User: The target is a bacterial heavy metal transporter, possibly a single domain: MEKKTYSVPAISCGHCVRAIVNELEDLPGVGQITGDADGKTVTVSFEAPATPDLIQSKLAEIGYPAAALS

The starting nanobody, numbered sequentially along its chain, is: QVQLQESGGGLVQAGGSLRLSCAASGRTDSINAMGWFRKAPGKEREFVAAISWRTGIEYYADSVKGRFAFSRDNAKNTVYLQMNSLKPEDTAVYYCVAWVARDRHDYSHKYENYWGQGTQVTVSS

Backbone model:
């Protein structure tokens, strides 16, 4: 499994984080998803078929564009 | 806590078809996605196909797109993989996999995966 943390500047509160976590769980291959409303980040562990491109596309689709922090 | 039983493998001539089945039992209410991987001798295990349980969105490896089709029966907690236009390169042990939610907190979801025993698919030329 790979693990990446994404910066998601559009996060403003816990409702945003909950929405993001619920949407990302639809991707097969995700092992853990954790959001941080104060830090405006989402951390995802994943394996195929999930990829960084799919995760970022899903986030952009729901209105939370993201950039990988590493 | 989830058991997976594959069936439907076998020997088929190139150009033929097979339908794989994977039935889940146990704590199936926490299944988030199900799919298939395959392992051929001398190759690493590779992703074949998966389906998201909630949305029904299907994912396919490029090598099988247009030839393999996914379906499911929610009442039976069963997924199917229809494999058409089979090639000798498709010869492998096919493993069913389930991604199962273990913890769902408001801000953190954690999943585990469960694997079946595998079913052999052999495609002769």
């Amino acid at each position: 499994m790979e693990k990446k943390t994404y910066s998601v500047p559009a996060i403003s509160c816990g409702h945003c984080v909950r929405a993001i976590v619920n949407e990302l769980e639809d991707l097969p291959g995700v092992g853990q998803i954790t959001g941080d409303a104060d830090g405006k980040t989402v951390t995802v562990s994943f394996e195929a078929p999930a990829t960084p491109d799919l995760i970022q596309s899903k986030l952009a689709e729901i209105g939370y564009p993201a950039a990988a922090l590493s | 806590q989830v058991q997976l039983q594959e069936s439907g493998g076998g020997l088929v001539q190139a150009g033929g078809s097979l339908r794989l089945s994977c039935a889940a039992s146990g704590r199936t209410d926490s299944i988030n996605a199900m799919g298939w991987f395959r392992k051929a001798p001398g190759k690493e295990r590779e992703f074949v196909a998966a389906i998201s349980w909630r949305t029904g969105i299907e994912y396919y490896a490029d090598s099988v797109k247009g030839r393999f089709a996914f379906s499911r029966d929610n009442a039976k907690n069963t997924v199917y993989l229809q494999m058409n236009s089979l090639k000798p390169e498709d010869t492998a042990v096919y493993y069913c996999v389930a991604w199962v939610a273990r913890d769902r907190h408001d801000y953190s979801h954690k999943y585990e995966n469960y694997w079946g025993q595998g079913t052999q698919v052999t495609v002769s030329s």

Model: All structures and binding effects here are model predictions, not experimental findings.

User: How do I to K at position 51 in CDR2 and Y to P at position 107 in CDR3 alter target recognition?

Model: Predicted recognition worsens, with no reliable pose. Binder Y107 rests against target G14 and V17 and pairs its backbone with G35. Proline may spoil both roles, though lysine could share the blame.

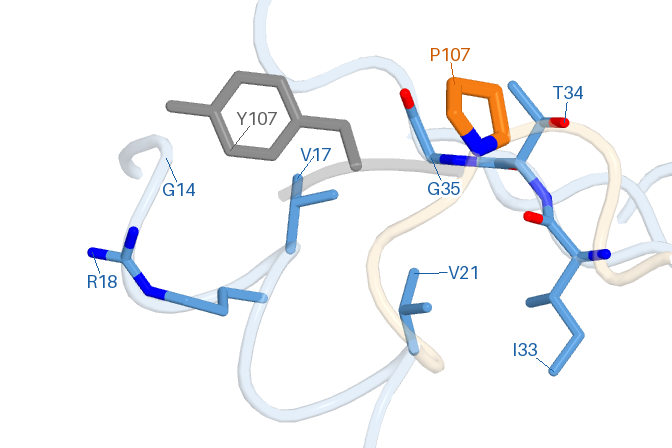
Y to P at position 107, overlaid on the earlier pose near target G14, V17 and G35, with the old side chain gray, the new orange and the target blue. Each close-up shows one of several predicted models, with close polar atoms joined by dashes; the text counts only contacts that most of the models share.

User: Would H to R at position 109 and Y to I at position 111, in CDR3, disrupt binding?

Model: No, predicted binding improves greatly, making this the best design so far. Arginine turns histidine's hydrogen bond with target E25 into a salt bridge and also bonds to N22. Isoleucine gives up tyrosine's E25 hydrogen bond but reaches hydrophobic target I33. Both keep their backbone pairing, and either could drive the gain.

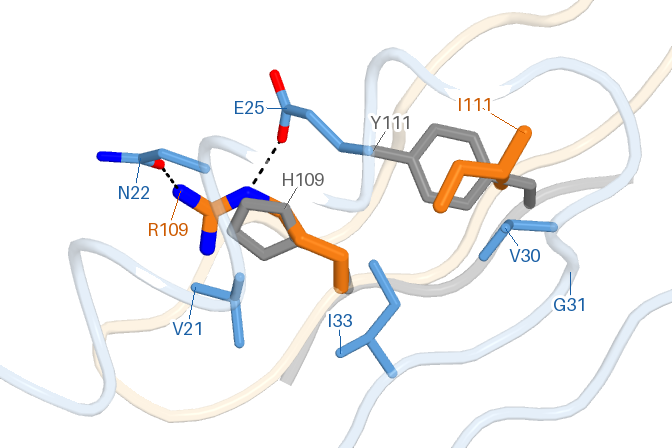
H to R at position 109 and Y to I at position 111, near target N22, E25 and I33.

User: Any binding penalty from T to S at position 55 in CDR2 and K to E at position 110 in CDR3?

Model: None; a bonus is predicted, and both substitutions carry forward. These positions, previously making little contact, now hydrogen-bond to target D26 and Q32, respectively.

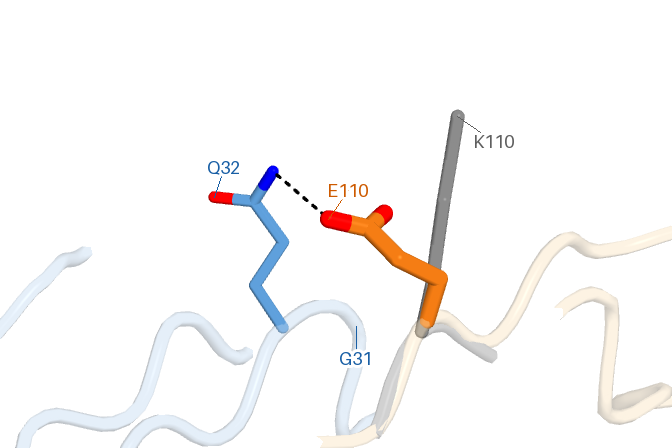
K to E at position 110, near target G31 and Q32.

User: Is binding preserved with A to L at position 101, R to A at 102, D to V at 103 and D to S at 106?

Model: Preserved and improved in the prediction, so this candidate becomes the best design so far. These CDR3 residues hardly meet the target, so the benefit may be indirect: binder R54 gains a salt bridge to target E25, and binder Y107 reaches target R18.

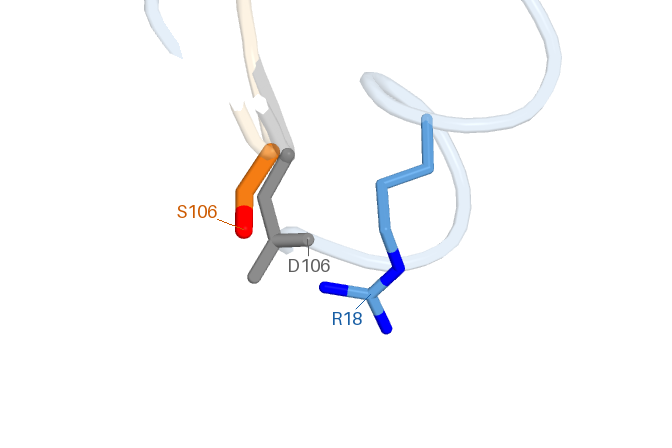
D to S at position 106, near target R18.

User: Is looser binding expected after A to P at position 33 in CDR1 and I to P at position 111?

Model: Yes, much looser binding is predicted, without a dependable pose. Binder A33 sits against target P28, while binder I111 pairs with the backbone of target G31. Proline lacks an amide hydrogen, which may break that pairing.

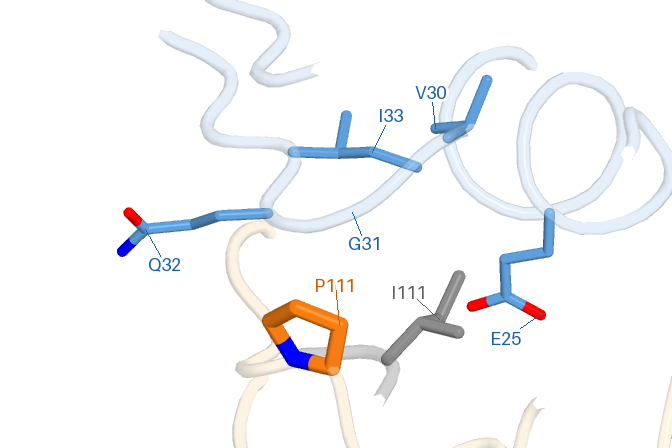
I to P at position 111, near target E25, V30 and G31.

User: How do W to R at position 53 in CDR2 and R to H at position 109 alter recognition?

Model: Modelled recognition worsens. Position 53 loses only a glancing contact, so the likelier cause is histidine giving up arginine's salt bridge to target E25 and hydrogen bond to N22.

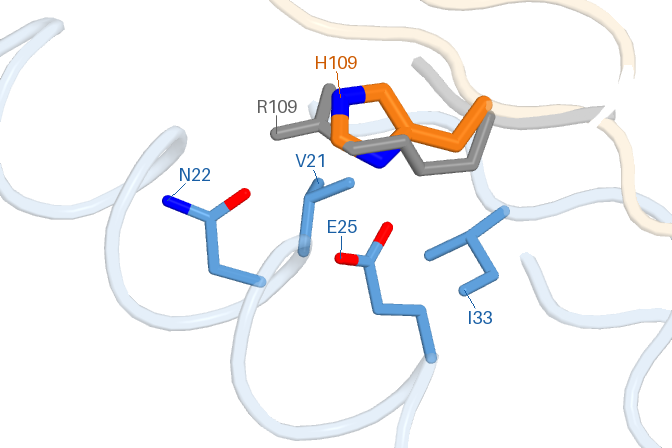
R to H at position 109, near target V21, N22 and E25.

User: Would A to E at position 33 and W to F at position 99 in CDR3 disrupt binding?

Model: Yes, severe disruption is predicted, and the pose is uncertain. Binder A33 and W99 both lie against target P28. Adding charge and shrinking the ring may each suit this nonpolar patch poorly.

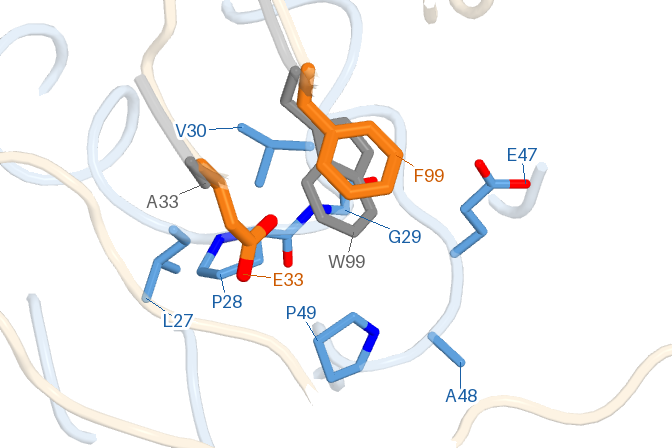
A to E at position 33 and W to F at position 99, overlaid on the earlier pose near target P28, G29 and P49.

User: Any penalty from I to V at position 51, R to T at 54, I to V at 57 and Y to N at 59, all in CDR2?

Model: Yes, a predicted penalty. Threonine loses arginine's bonds to target N22, E25 and D26, and asparagine loses tyrosine's packing against target P28, P49 and L54. The valines replace marginal contacts and probably matter less.

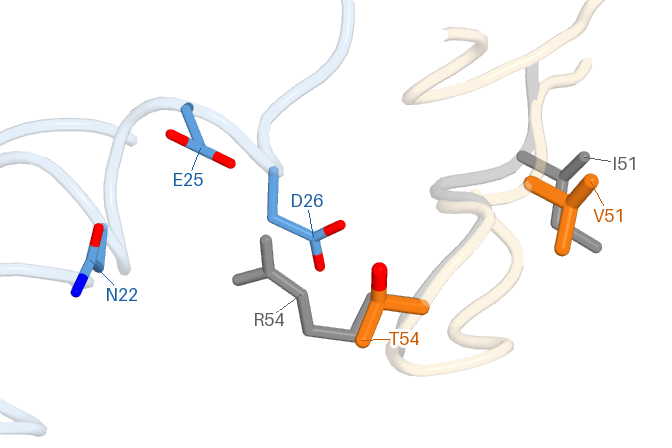
R to T at position 54 and I to V at position 51, with target N22, E25 and D26.

User: Is binding preserved with W to Y at position 99 and R to W at position 109?

Model: No, predicted binding falls sharply. Tyrosine keeps target P28 but loses G29 and P49, while the new tryptophan, being neutral, cannot replace arginine's salt bridge.

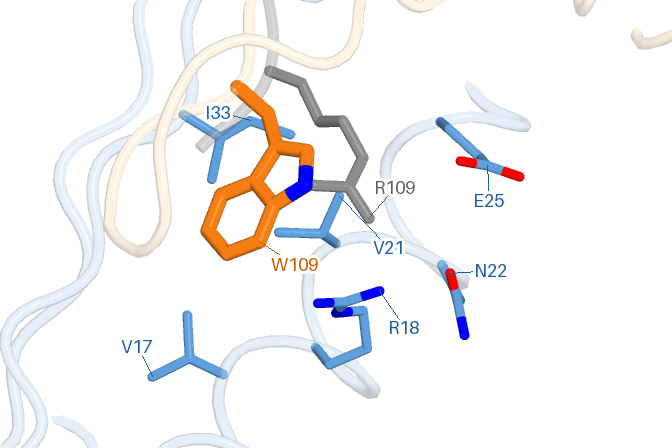
R to W at position 109, near target V17, V21 and E25.

User: Is looser binding expected after A to V at position 50 in CDR2, S to N at 106, R to K at 109 and E to D at 110?

Model: Yes, much looser in the prediction. Lysine keeps arginine's main bonds and valine adds target P49, so the substituted residues' contacts don't explain it. Lost contacts at binder A33, R54 and S55 may contribute.

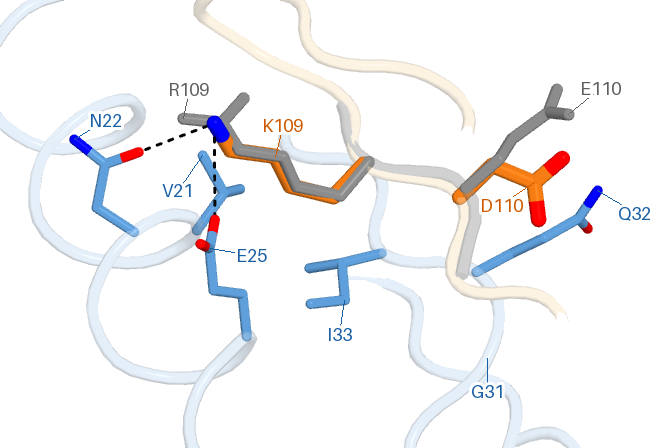
R to K at position 109 and E to D at position 110, near target N22, E25 and Q32.

User: How do S to K at position 55 and W to L at position 99 alter recognition?

Model: Predicted recognition worsens greatly, and the pose shifts. Lysine gains a salt bridge to target D26, but leucine loses target G29 and P49, suggesting that tryptophan's broad ring helps seat the binder.

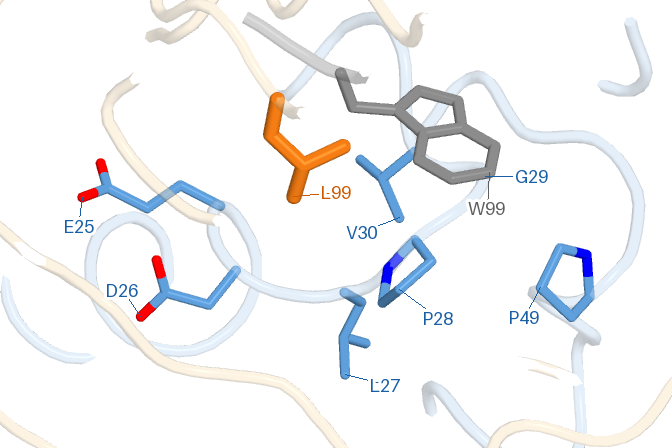
W to L at position 99, with target P28, G29 and P49.

User: Would I to V at position 51 and R to K at position 104 in CDR3 disrupt binding?

Model: No, modelled binding looks undisturbed, though the candidate is not carried forward. Position 51 still grazes target P28. Lysine loses arginine's salt bridge to target E25, which may be dispensable because binder R54 and R109 also engage that residue.

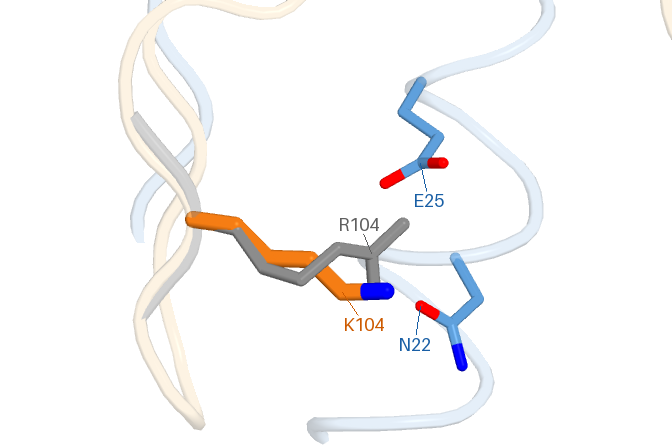
R to K at position 104, near target N22 and E25.

User: Any penalty from S to P at position 52 in CDR2, I to V at 57, R to Y at 109 and E to V at 110?

Model: Yes, a large predicted penalty. Proline loses serine's hydrogen bond to the backbone of target D26, and tyrosine loses arginine's bonds to target N22 and E25. Both still pack, suggesting that packing alone is insufficient.

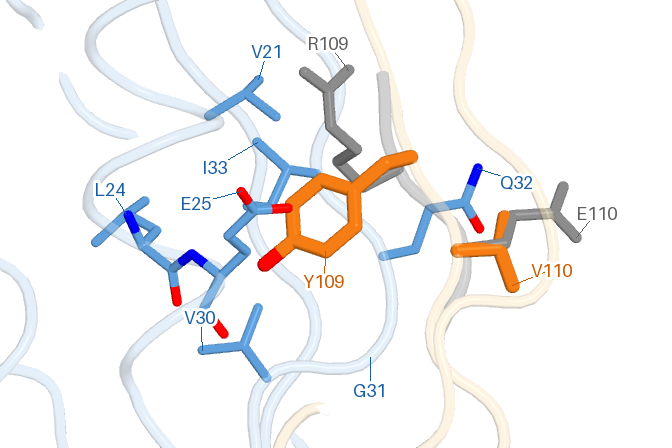
R to Y at position 109 and E to V at position 110, near target E25, Q32 and I33.

User: Is binding preserved with S to D at position 52 and R to H at position 109?

Model: No, computed binding is greatly reduced. Histidine again forfeits the salt bridge, while aspartate loses serine's hydrogen bond and puts negative charge beside target D26, probably adding repulsion.

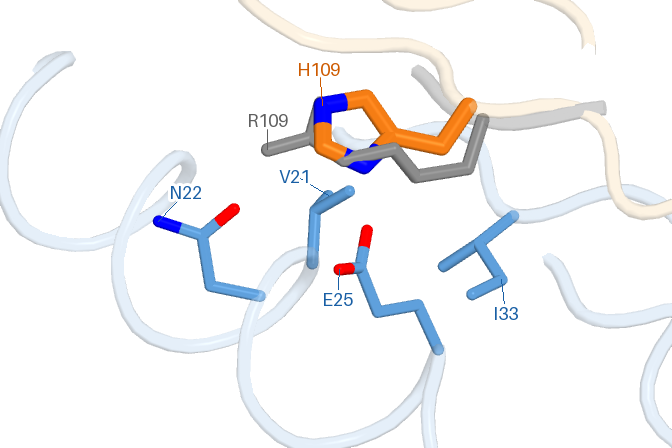
R to H at position 109, near target N22, E25 and I33.

User: Is looser binding expected after S to P at position 55 and I to A at position 111?

Model: Yes, far looser binding is predicted, with no trustworthy pose. Proline lacks serine's hydroxyl for bonding to target D26, and alanine is probably too small to replace isoleucine against target E25, V30 and G31.

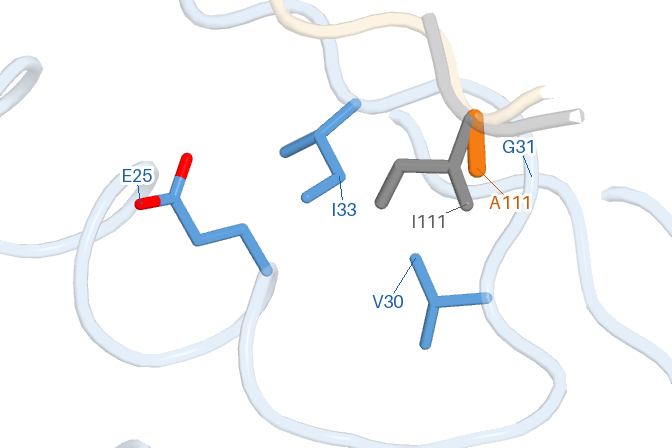
I to A at position 111, near target E25, V30 and G31.

User: How do S to T at position 52 and Y to H at position 59 alter recognition?

Model: Predicted recognition worsens. Threonine trades serine's bond to target D26 for contact with P28, histidine loses target P49, and binder S55 loses its hydrogen bond. Any of these could contribute.

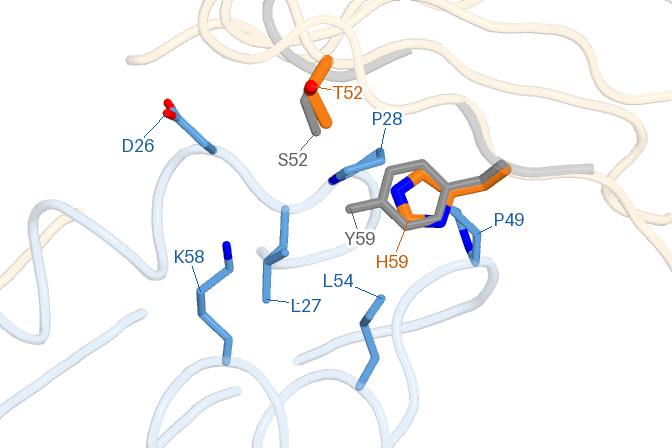
S to T at position 52 and Y to H at position 59, near target D26, P28 and P49.

User: Would R to Y at position 54 and I to H at position 111 disrupt binding?

Model: Yes, disruption is predicted. Histidine adds hydrogen bonds to the target backbone but loses packing against target V30. The new bonds apparently fail to offset this and the loss of arginine's links to target N22, E25 and D26.

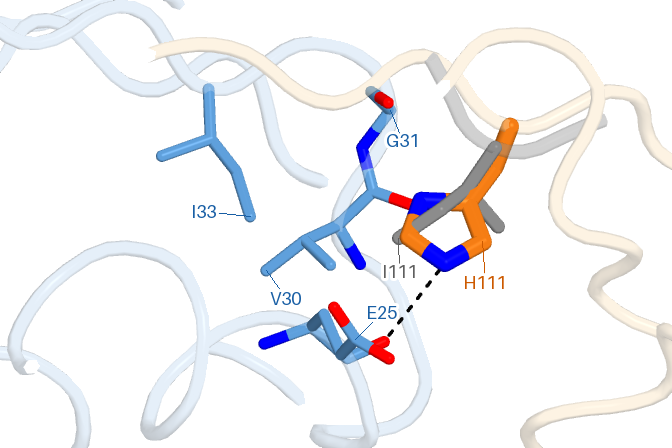
I to H at position 111, near target E25, V30 and G31.

User: Any penalty from A to K at position 33 and R to G at position 104?

Model: Yes, a heavy predicted penalty. Lysine reaches beyond target P28 to E25, D26 and L27, but binder N32, S52 and R54 lose bonds to the target backbone, suggesting crowding. Glycine drops the salt bridge to target E25 and may loosen CDR3.

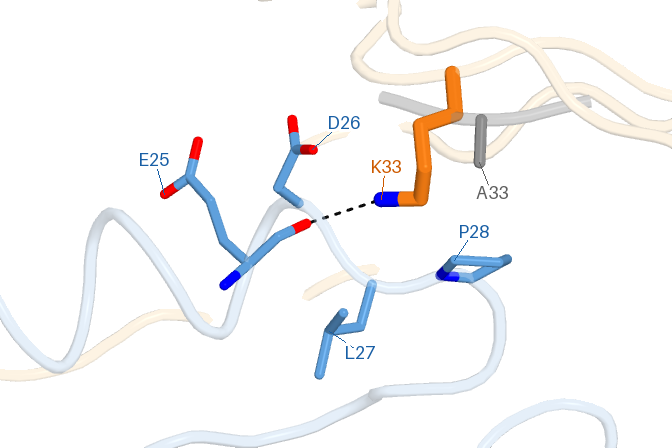
A to K at position 33, near target E25, D26, L27 and P28.

User: Which design is best overall?

Model: The fourth candidate, predicted to bind far better than the start. It carries S55, L101, A102, V103, S106, R109, E110 and I111: QVQLQESGGGLVQAGGSLRLSCAASGRTDSINAMGWFRKAPGKEREFVAAISWRSGIEYYADSVKGRFAFSRDNAKNTVYLQMNSLKPEDTAVYYCVAWVLAVRHSYSREIENYWGQGTQVTVSS

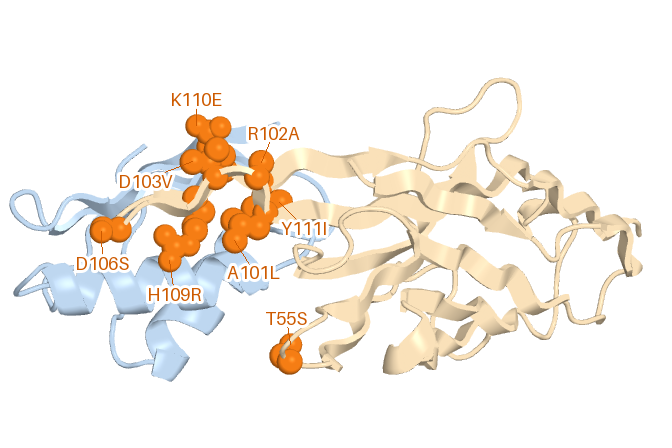
The final complex, with the target pale blue, the binder pale orange and the substituted side chains as orange spheres.

User: What does this target want from a binder?

Model: The predictions favor meeting the target's acidic E25 and D26 with arginines at binder positions 54 and 109 and small hydrogen-bonding serines at 52 and 55. Along the target strand, binder Y107, R109 and I111 pair their backbones with target G35, I33 and G31, while their side chains cover the neighbouring helix. Around target P28 and P49, the favored binder residues are large aromatics, W99 and Y59, alongside small A33 and A50.

The predictions argue against proline in the paired stretch, bulk or charge at 33, an acid at 52, smaller side chains at 99, and replacing R109, even with lysine. Because the substitutions come in groups, each single-position preference remains an inference.